Replacing residues in a minibinder against FlbT

The target is the flagellar biosynthesis repressor FlbT from Alphaproteobacteria, possibly a single domain of it. The starting design is a helical minibinder of 63 residues with no convincingly predicted way of sitting on that target. Every structure and outcome here is computed, and none rests on a binding measurement.

Target sequence: MPLKLSLPRGEKLVVNGAVIKNDGPDVNLVFENQAHIMRQKDIMTLEEATSPGRRIYLAMQCAYMFTDRHAEHLSDFGSLLSEFREAAPSADPITKKIMQLAQDGDLYGALKECRKLIDYEQEILQHVQ

Starting design: MKSYEEIVKIYKKEGKKIKKIYKKKKKEGKLTKEGLEILERIEKETGLPPDILLLLAAIVDDD

In silico complex, binder last:
């Protein structure tokens, strides 16, 4: 299934761990084969990763983007996710889904589900305030 | 494991070094042994591998 992406002038895209910047006019890209792709807006930066859920996202991001230390990144992800489940069992429907997606090799799906975990985490924090 | 707030503080403190290493790698096409050693020290303090430190530098690089 080919992936089609628009990439405006000046925007960045990450493909298999390589950062690409469109330094020319707006373009449309078609990826004819599978690649591990993330838009700049979906990259979790360290300044943004200020919570346990965001740290889990960052670890899965590393596992998705980098092949040369893939097992190490998955191990980090698994450890962080396990700690989260122990601390917040109420999130089990989300964290179990994340684990299932990762075990199935659907790392992009796991990233998307990690976003739901972040939303849940933020919702809890808002009610505590 | 250090709290995430502590990791962010260390990352911000080391930010200029990471940026310099990234820019040198970008110009020269390779990561020097000295650059890698610095990134590995930062990994020891933050838990963030050199690959992610360099990717994050590239993502936030001023154009």

Each trial makes replacements in the binder and is compared with the template, meaning the best design so far. The template changes only where stated.

1. Problem: What follows from glutamine in place of Ile52, alanine in place of Leu55 and glycine in place of Val60, all in helix 3? Solution: The set is expected to help, and becomes the template. The binder now has a defined position. Gln52 rests against FlbT's Phe66 and hydrogen-bonds to its His73 and the backbone of its Asp68, which isoleucine's side chain cannot do. Ala55 also meets that phenylalanine, while Gly60 grazes target Thr45. A polar anchor and reduced bulk may both contribute, but this trial cannot separate them.

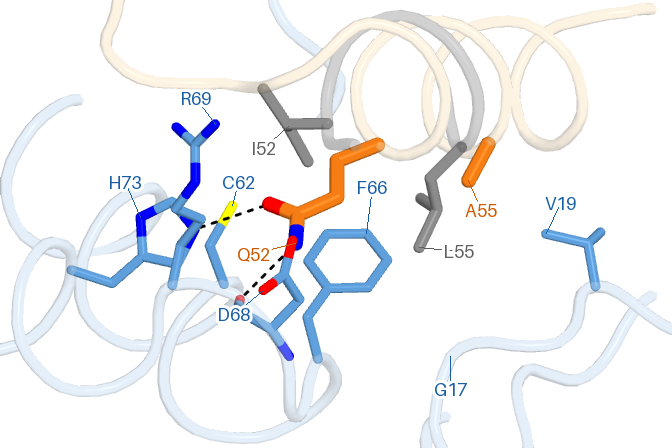
Gln52 and Ala55 in place of isoleucine and leucine near target Phe66, Asp68 and His73, with old side chains gray, new ones orange and target residues blue. Dashes in these pictures mark polar contacts in a single prediction; the text counts only contacts that most of the models share.

2. Problem: How does the design fare with aspartate in place of Gly35 in helix 2, plus isoleucine in place of Pro50, phenylalanine in place of Leu54 and glutamate in place of Ala57 in helix 3? Solution: The calculation strongly favors this set, which becomes the template. None of these positions keeps steady contact with FlbT before or after, so the effect is presumably indirect, perhaps through the binder's fold. The binder shifts: Tyr4 and Val8 leave the target's Thr50 to Pro52 stretch, Met1 settles against target Glu72 and His73, and Ser3 hydrogen-bonds to target Asp76.

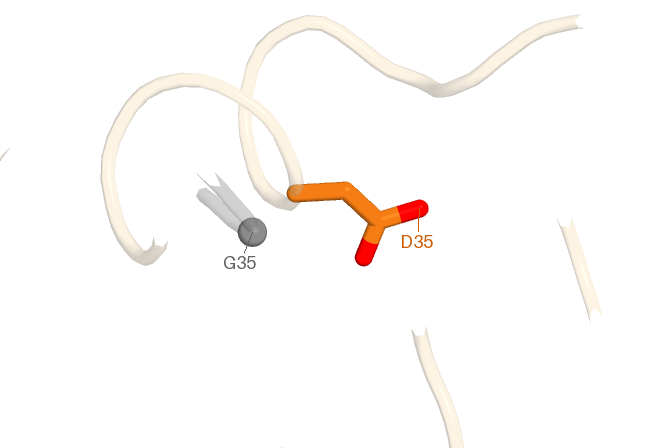
Aspartate in place of Gly35, with no target residue near enough to be drawn.

3. Problem: What does arginine in place of Gln52 do in helix 3? Solution: It is expected to hurt greatly. Arginine still leans on FlbT's Phe66 and forms a salt bridge with its Asp68, but gives up glutamine's hydrogen bonds. The binder moves, losing the contacts of Met1 and Ser3. A charge pair apparently cannot make up for an amide of suitable reach.

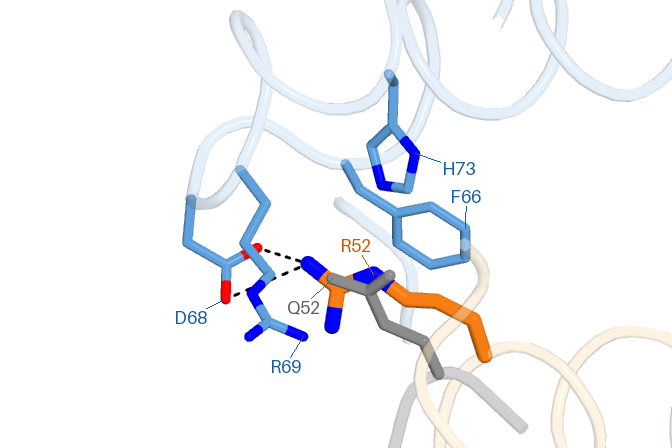
Arginine in place of Gln52, with target Phe66, Asp68, Arg69 and His73.

4. Problem: What comes of methionine in place of Ile7 and alanine in place of Val8 in helix 1, with leucine in place of Ala58 and lysine in place of Ile59 in helix 3? Solution: The calculation heavily disfavors them, and finds no reliable placement. In the template, Ile7 skims FlbT's Leu46, Val8 meets its Arg55, Ala58 its Val19, and Ile59 its Val14, Val19 and Ile43. Putting a charge on that nonpolar patch is a plausible cause, though not an isolated one.

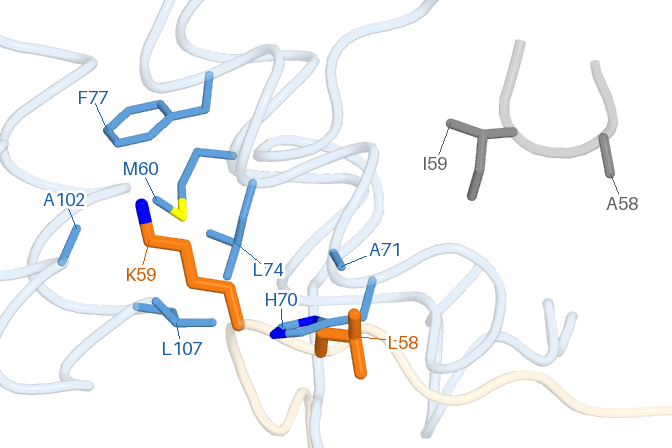
Lys59 and Leu58 in place of isoleucine and alanine, overlaid on the template's pose, with target residues including Met60, Leu74 and Phe77.

5. Problem: Take leucine in place of loop residue Pro49 and, in helix 3, isoleucine in place of Gln52, leucine in place of Ala55 and serine in place of Ala58. What happens? Solution: The combination is expected to hurt badly, and docking becomes uncertain. Pro49 had rested on FlbT's Arg69, and Ala58 on its Val19. Positions 52 and 55 return to their starting residues, removing the amide and adding bulk beside target Phe66. Any of these could matter.

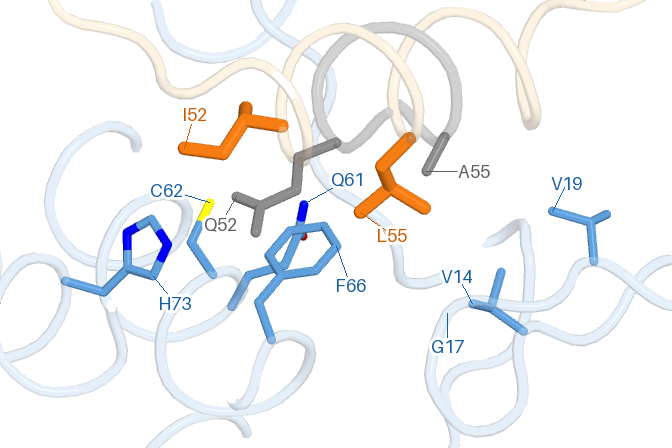
Ile52 and Leu55 in place of glutamine and alanine, with target residues including Val19, Phe66 and His73.

6. Problem: What is the effect of valine in place of Ile7 in helix 1, with isoleucine in place of Gln52 and leucine in place of Glu57 in helix 3? Solution: This variant is strongly disfavored by the calculation, with no dependable binding geometry. Ile7 only brushes FlbT in the template and Glu57 has no lasting contact. Suspicion therefore falls on losing Gln52's hydrogen bonds, though indirect effects remain possible.

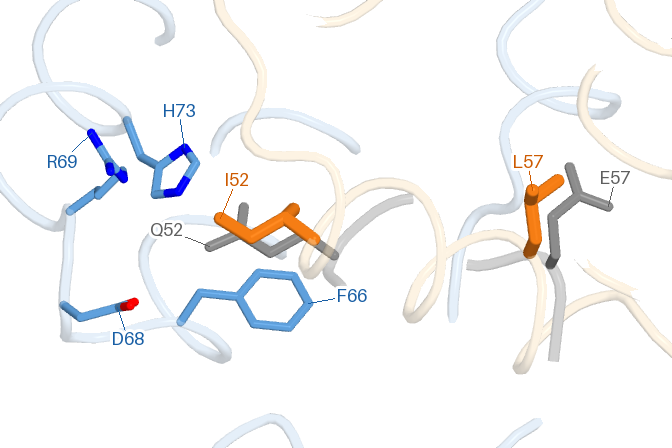
Ile52 and Leu57 in place of glutamine and glutamate, with target Phe66, Asp68, Arg69 and His73.

7. Problem: How about valine in place of Ile7 in helix 1, phenylalanine in place of loop residue Leu48 and leucine in place of Ala55 in helix 3? Solution: Together they are expected to hurt considerably. Val7 still brushes FlbT's Leu46, Phe48 skims its Cys62 as well as His73, and Leu55 reaches its Met65 as well as Phe66. However, Met1 and Tyr4 stop packing on target His73, and Tyr4 also leaves target Leu46. The added bulk may unseat the start of the binder chain.

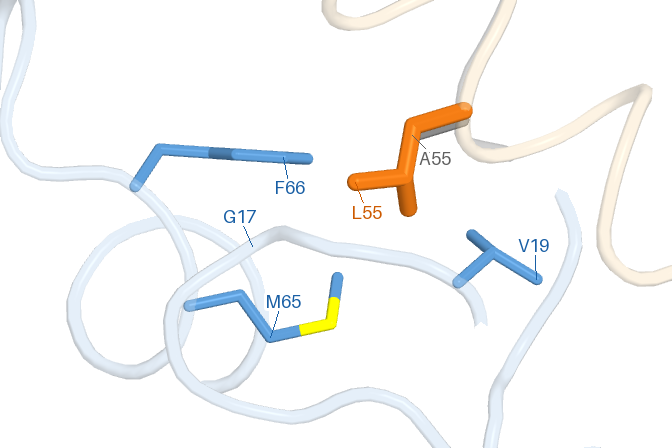
Leucine in place of Ala55, with target Gly17, Val19, Met65 and Phe66.

8. Problem: What does valine in place of Leu56 do in helix 3? Solution: The calculation sharply disfavors it, and no longer places the binder with confidence. Leu56 fits against FlbT's Leu46 and Cys62. Valine is also nonpolar, but is shorter and branches next to the backbone, so it probably fills that space poorly.

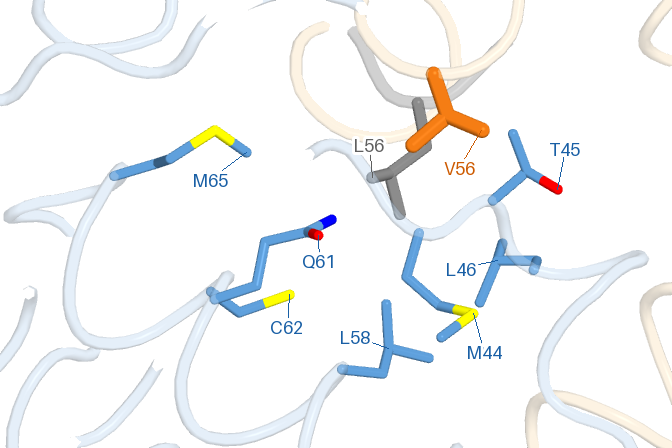
Valine in place of Leu56, with target residues including Leu46, Leu58 and Cys62.

9. Problem: What results from leucine in place of the terminal Met1, glutamate in place of Tyr11 in helix 1 and glutamine in place of loop residue Pro49? Solution: These replacements are expected to hurt severely, leaving no settled pose. All alter contact residues: Met1 lies on FlbT's Glu72 and His73, Tyr11 on its Leu46 and Glu47, and Pro49 on its Arg69. Exchanging a ring for an acid beside a target glutamate could cause repulsion, but its share is unknown.

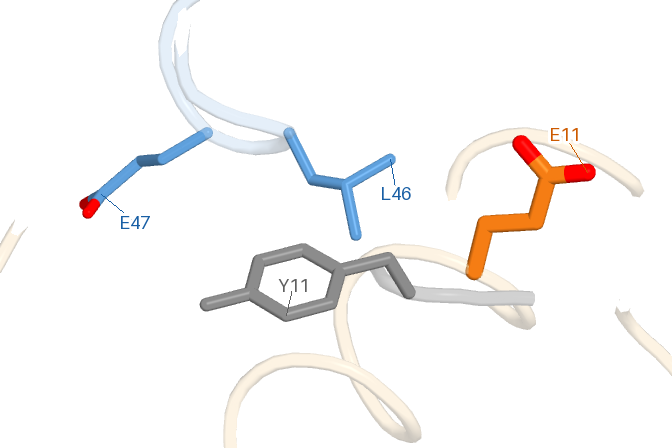
Glutamate in place of Tyr11, overlaid on the template's pose, with target Leu46 and Glu47.

10. Problem: How does isoleucine in place of Leu56 fare in helix 3? Solution: It is heavily disfavored by the calculation, and the binder's position becomes uncertain. Isoleucine matches leucine in size but branches early, like valine, which suits a helix less well. The fit against FlbT's Leu46 and Cys62 seems to depend on shape as well as volume.

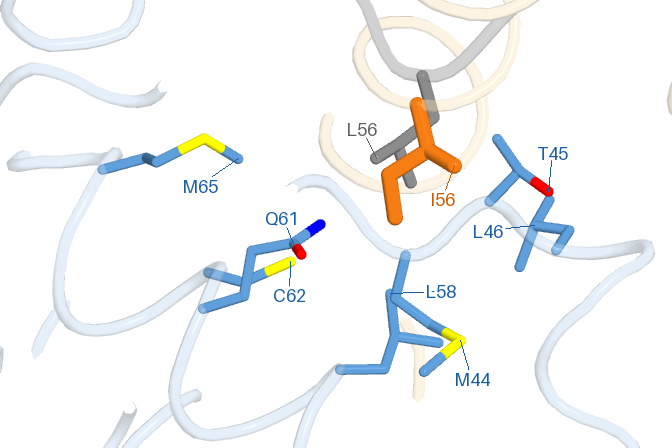
Isoleucine in place of Leu56, with target residues including Leu46, Cys62 and Met65.

11. Problem: What follows from aspartate in place of Lys19 in helix 1, with methionine in place of Leu53 and alanine in place of Leu56 in helix 3? Solution: The set is expected to hurt greatly, and no trustworthy complex emerges. Aspartate cannot keep Lys19's salt bridge with FlbT's Glu47, and alanine lacks Leu56's reach. Either could suffice, while Leu53 had only slight contact with target Leu46.

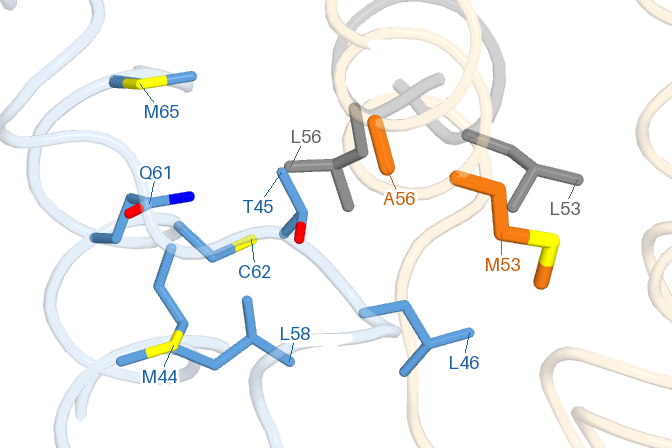
Ala56 and Met53, each in place of leucine, with target residues including Leu46, Leu58 and Cys62.

12. Problem: Consider phenylalanine in place of Tyr4 and leucine in place of Lys25 in helix 1, valine in place of loop residue Leu48, and isoleucine in place of Gln52 in helix 3. What is predicted? Solution: The calculation strongly disfavors the group and cannot dock it reliably. Tyr4 nestles among FlbT's Leu46, Leu58, Ala59, Cys62 and His73. Both it and Gln52 hydrogen-bond to that histidine, and neither new side chain can, which may explain the result. Lys25 and Leu48 had little or no target contact.

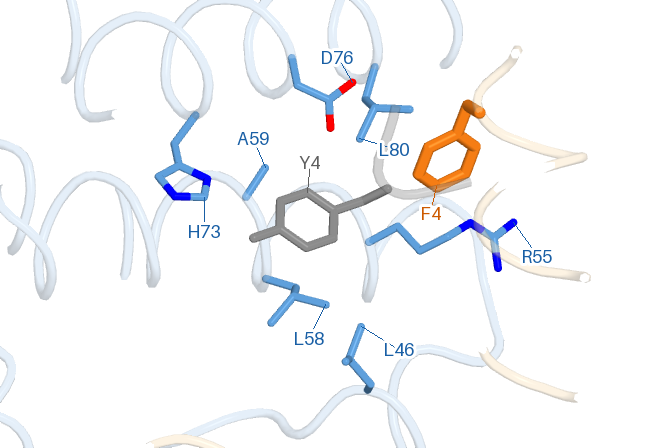
Phenylalanine in place of Tyr4, overlaid on the template's pose, with target residues including Leu46, Leu58 and His73.

13. Problem: What happens with phenylalanine in place of Tyr4 in helix 1, plus glutamine in place of Leu53 and leucine in place of Ile59 in helix 3? Solution: This too is expected to hurt badly, with the pose left in doubt. Gln52 remains, but Tyr4's hydroxyl is gone again. The trial also makes position 53 polar beside FlbT's Leu46 and reshapes the side chain on its Val14, Val19 and Ile43, so the hydroxyl's importance stays unproven.

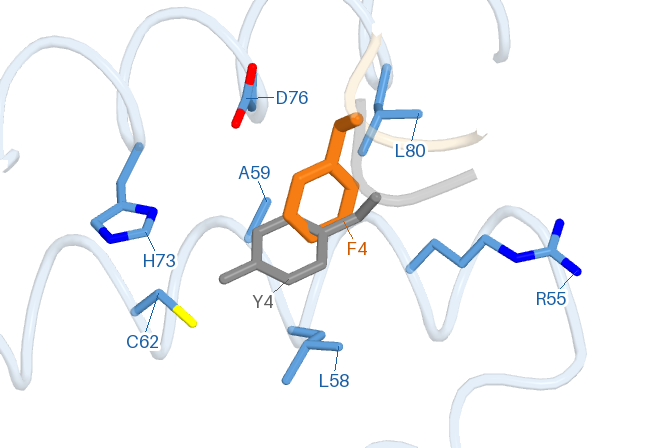
Phenylalanine in place of Tyr4, with target residues including Leu58, Cys62 and His73.

14. Problem: What does tyrosine in place of Leu56 bring to helix 3? Solution: The calculation disfavors it by a wide margin. The ring keeps FlbT's Leu46 and reaches its Thr45 and Leu58, but loses its Cys62. Although Ile59 gains a backbone hydrogen bond to target Lys12, Lys19 loses its salt bridge, and the hydrogen bonds from Gln52 to target Asp68 and Asp63 to target Lys21 disappear. The larger side chain seems to disturb the surrounding fit.

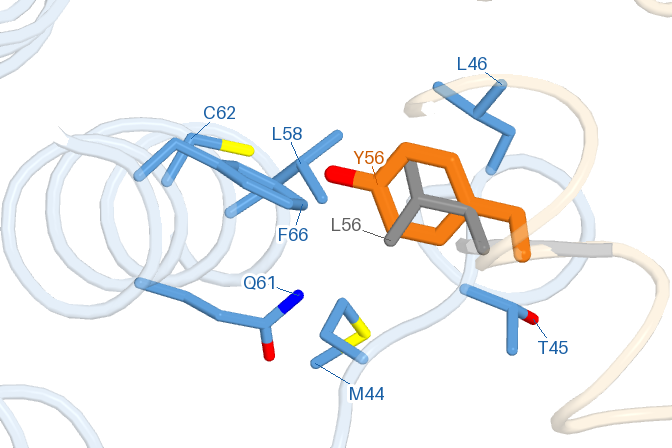
Tyrosine in place of Leu56, with target residues including Thr45, Leu46, Leu58 and Cys62.

15. Problem: What comes of phenylalanine in place of both Glu5 and Lys25 in helix 1, methionine in place of loop residue Leu48 and alanine in place of Gly60 in helix 3? Solution: They are expected to hurt substantially. Glu5 had sat near FlbT's like-charged Glu83, whereas Phe5 lies on its Pro52. Met48 meets target Cys62, Ala60 grazes target Gln40 and Thr45, and Phe25 has no steady partner. The binder slides toward the target stretch it left in trial 2, and the new nonpolar contacts apparently fail to offset losing those of Met1 and Ser3.

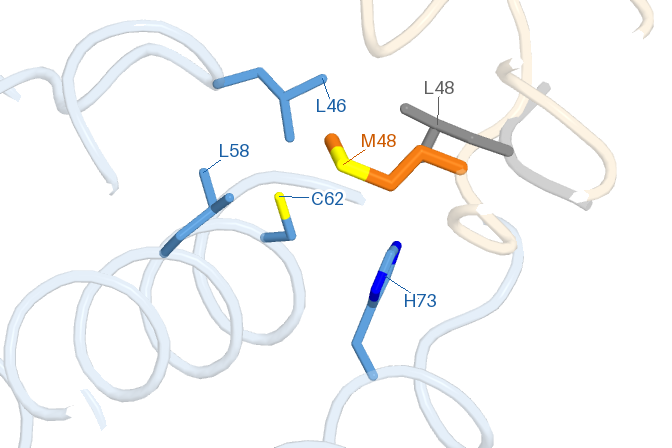
Methionine in place of Leu48, with target Leu46, Leu58, Cys62 and His73.

16. Problem: How does aspartate in place of Glu5 fare in helix 1? Solution: It is favored by the calculation and becomes the template. The shorter acid forms a salt bridge with FlbT's Arg55, probably because its charge is better positioned. The gain comes even though it remains near target Glu83 and binder Asp51 now approaches the like-charged target Asp68.

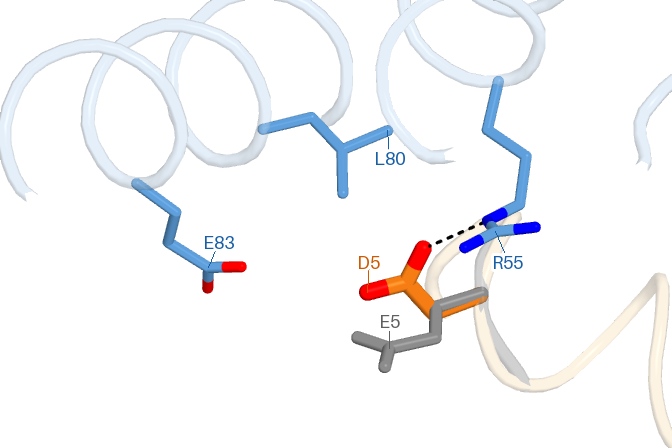
Aspartate in place of Glu5, with target Arg55, Leu80 and Glu83.

17. Problem: What does leucine in place of Gln52 do in helix 3? Solution: It is expected to hurt greatly. Leucine cannot make the amide's hydrogen bonds, and leaves FlbT's Phe66 for its Leu58 and Cys62. The binder shifts, Tyr4 finds new partners, and Met1 and Ser3 lose theirs. Together with the arginine result, this suggests that glutamine's hydrogen bonds help set the binder's position.

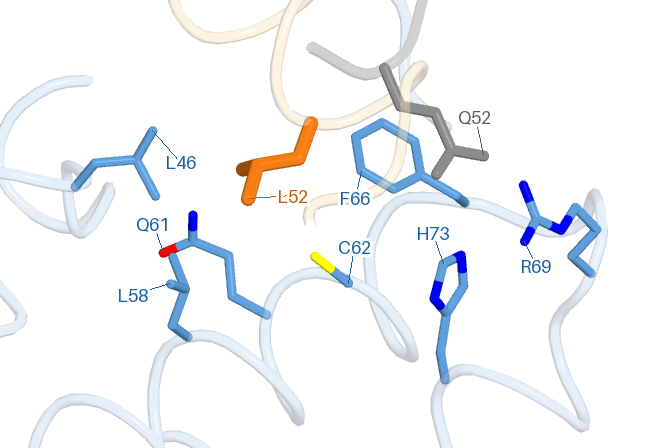
Leucine in place of Gln52, with target residues including Leu58, Cys62, Phe66 and His73.

The best design overall comes from trial 16 and carries the replacements of trials 1, 2 and 16. The calculation favors it far above the start and predicts its interface with confidence.

Final design: MKSYDEIVKIYKKEGKKIKKIYKKKKKEGKLTKEDLEILERIEKETGLPIDQLFALEAIGDDD

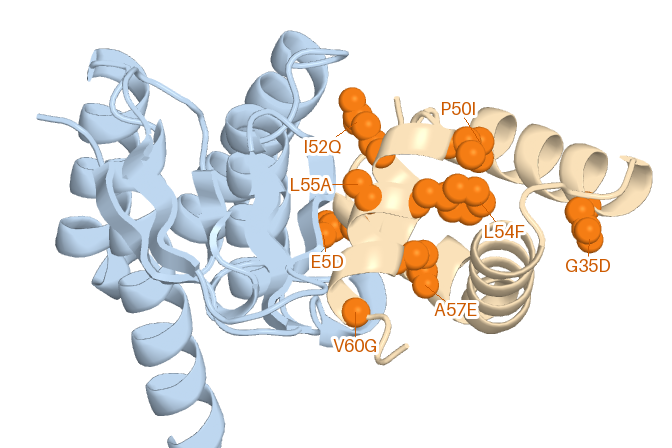
The final complex, with FlbT pale blue, the binder pale orange and side chains that differ from the start as orange spheres.

Against FlbT, the predictions favor an interface carried by helices 1 and 3. Single replacements give the clearest guidance: glutamine at 52 for hydrogen bonds to target His73 and the Asp68 backbone, leucine at 56 against target Leu46 and Cys62, and aspartate at 5 to pair with target Arg55.

With less certainty, they favor tyrosine at 4 beside target His73, an aromatic ring at 11 and a positive charge at 19 near target Glu47, small side chains at 55 and 58, and isoleucine at 59 on the target's nonpolar Val14, Val19 and Ile43. Keeping Pro49 on target Arg69 and retaining the indirect changes of trial 2 also appear worthwhile.

They disfavor arginine or nonpolar residues at 52 and smaller, early-branching or aromatic residues at 56. They also caution against gaining local contacts at the cost of pulling Met1 and Ser3 away from the target's Glu72, His73 and Asp76.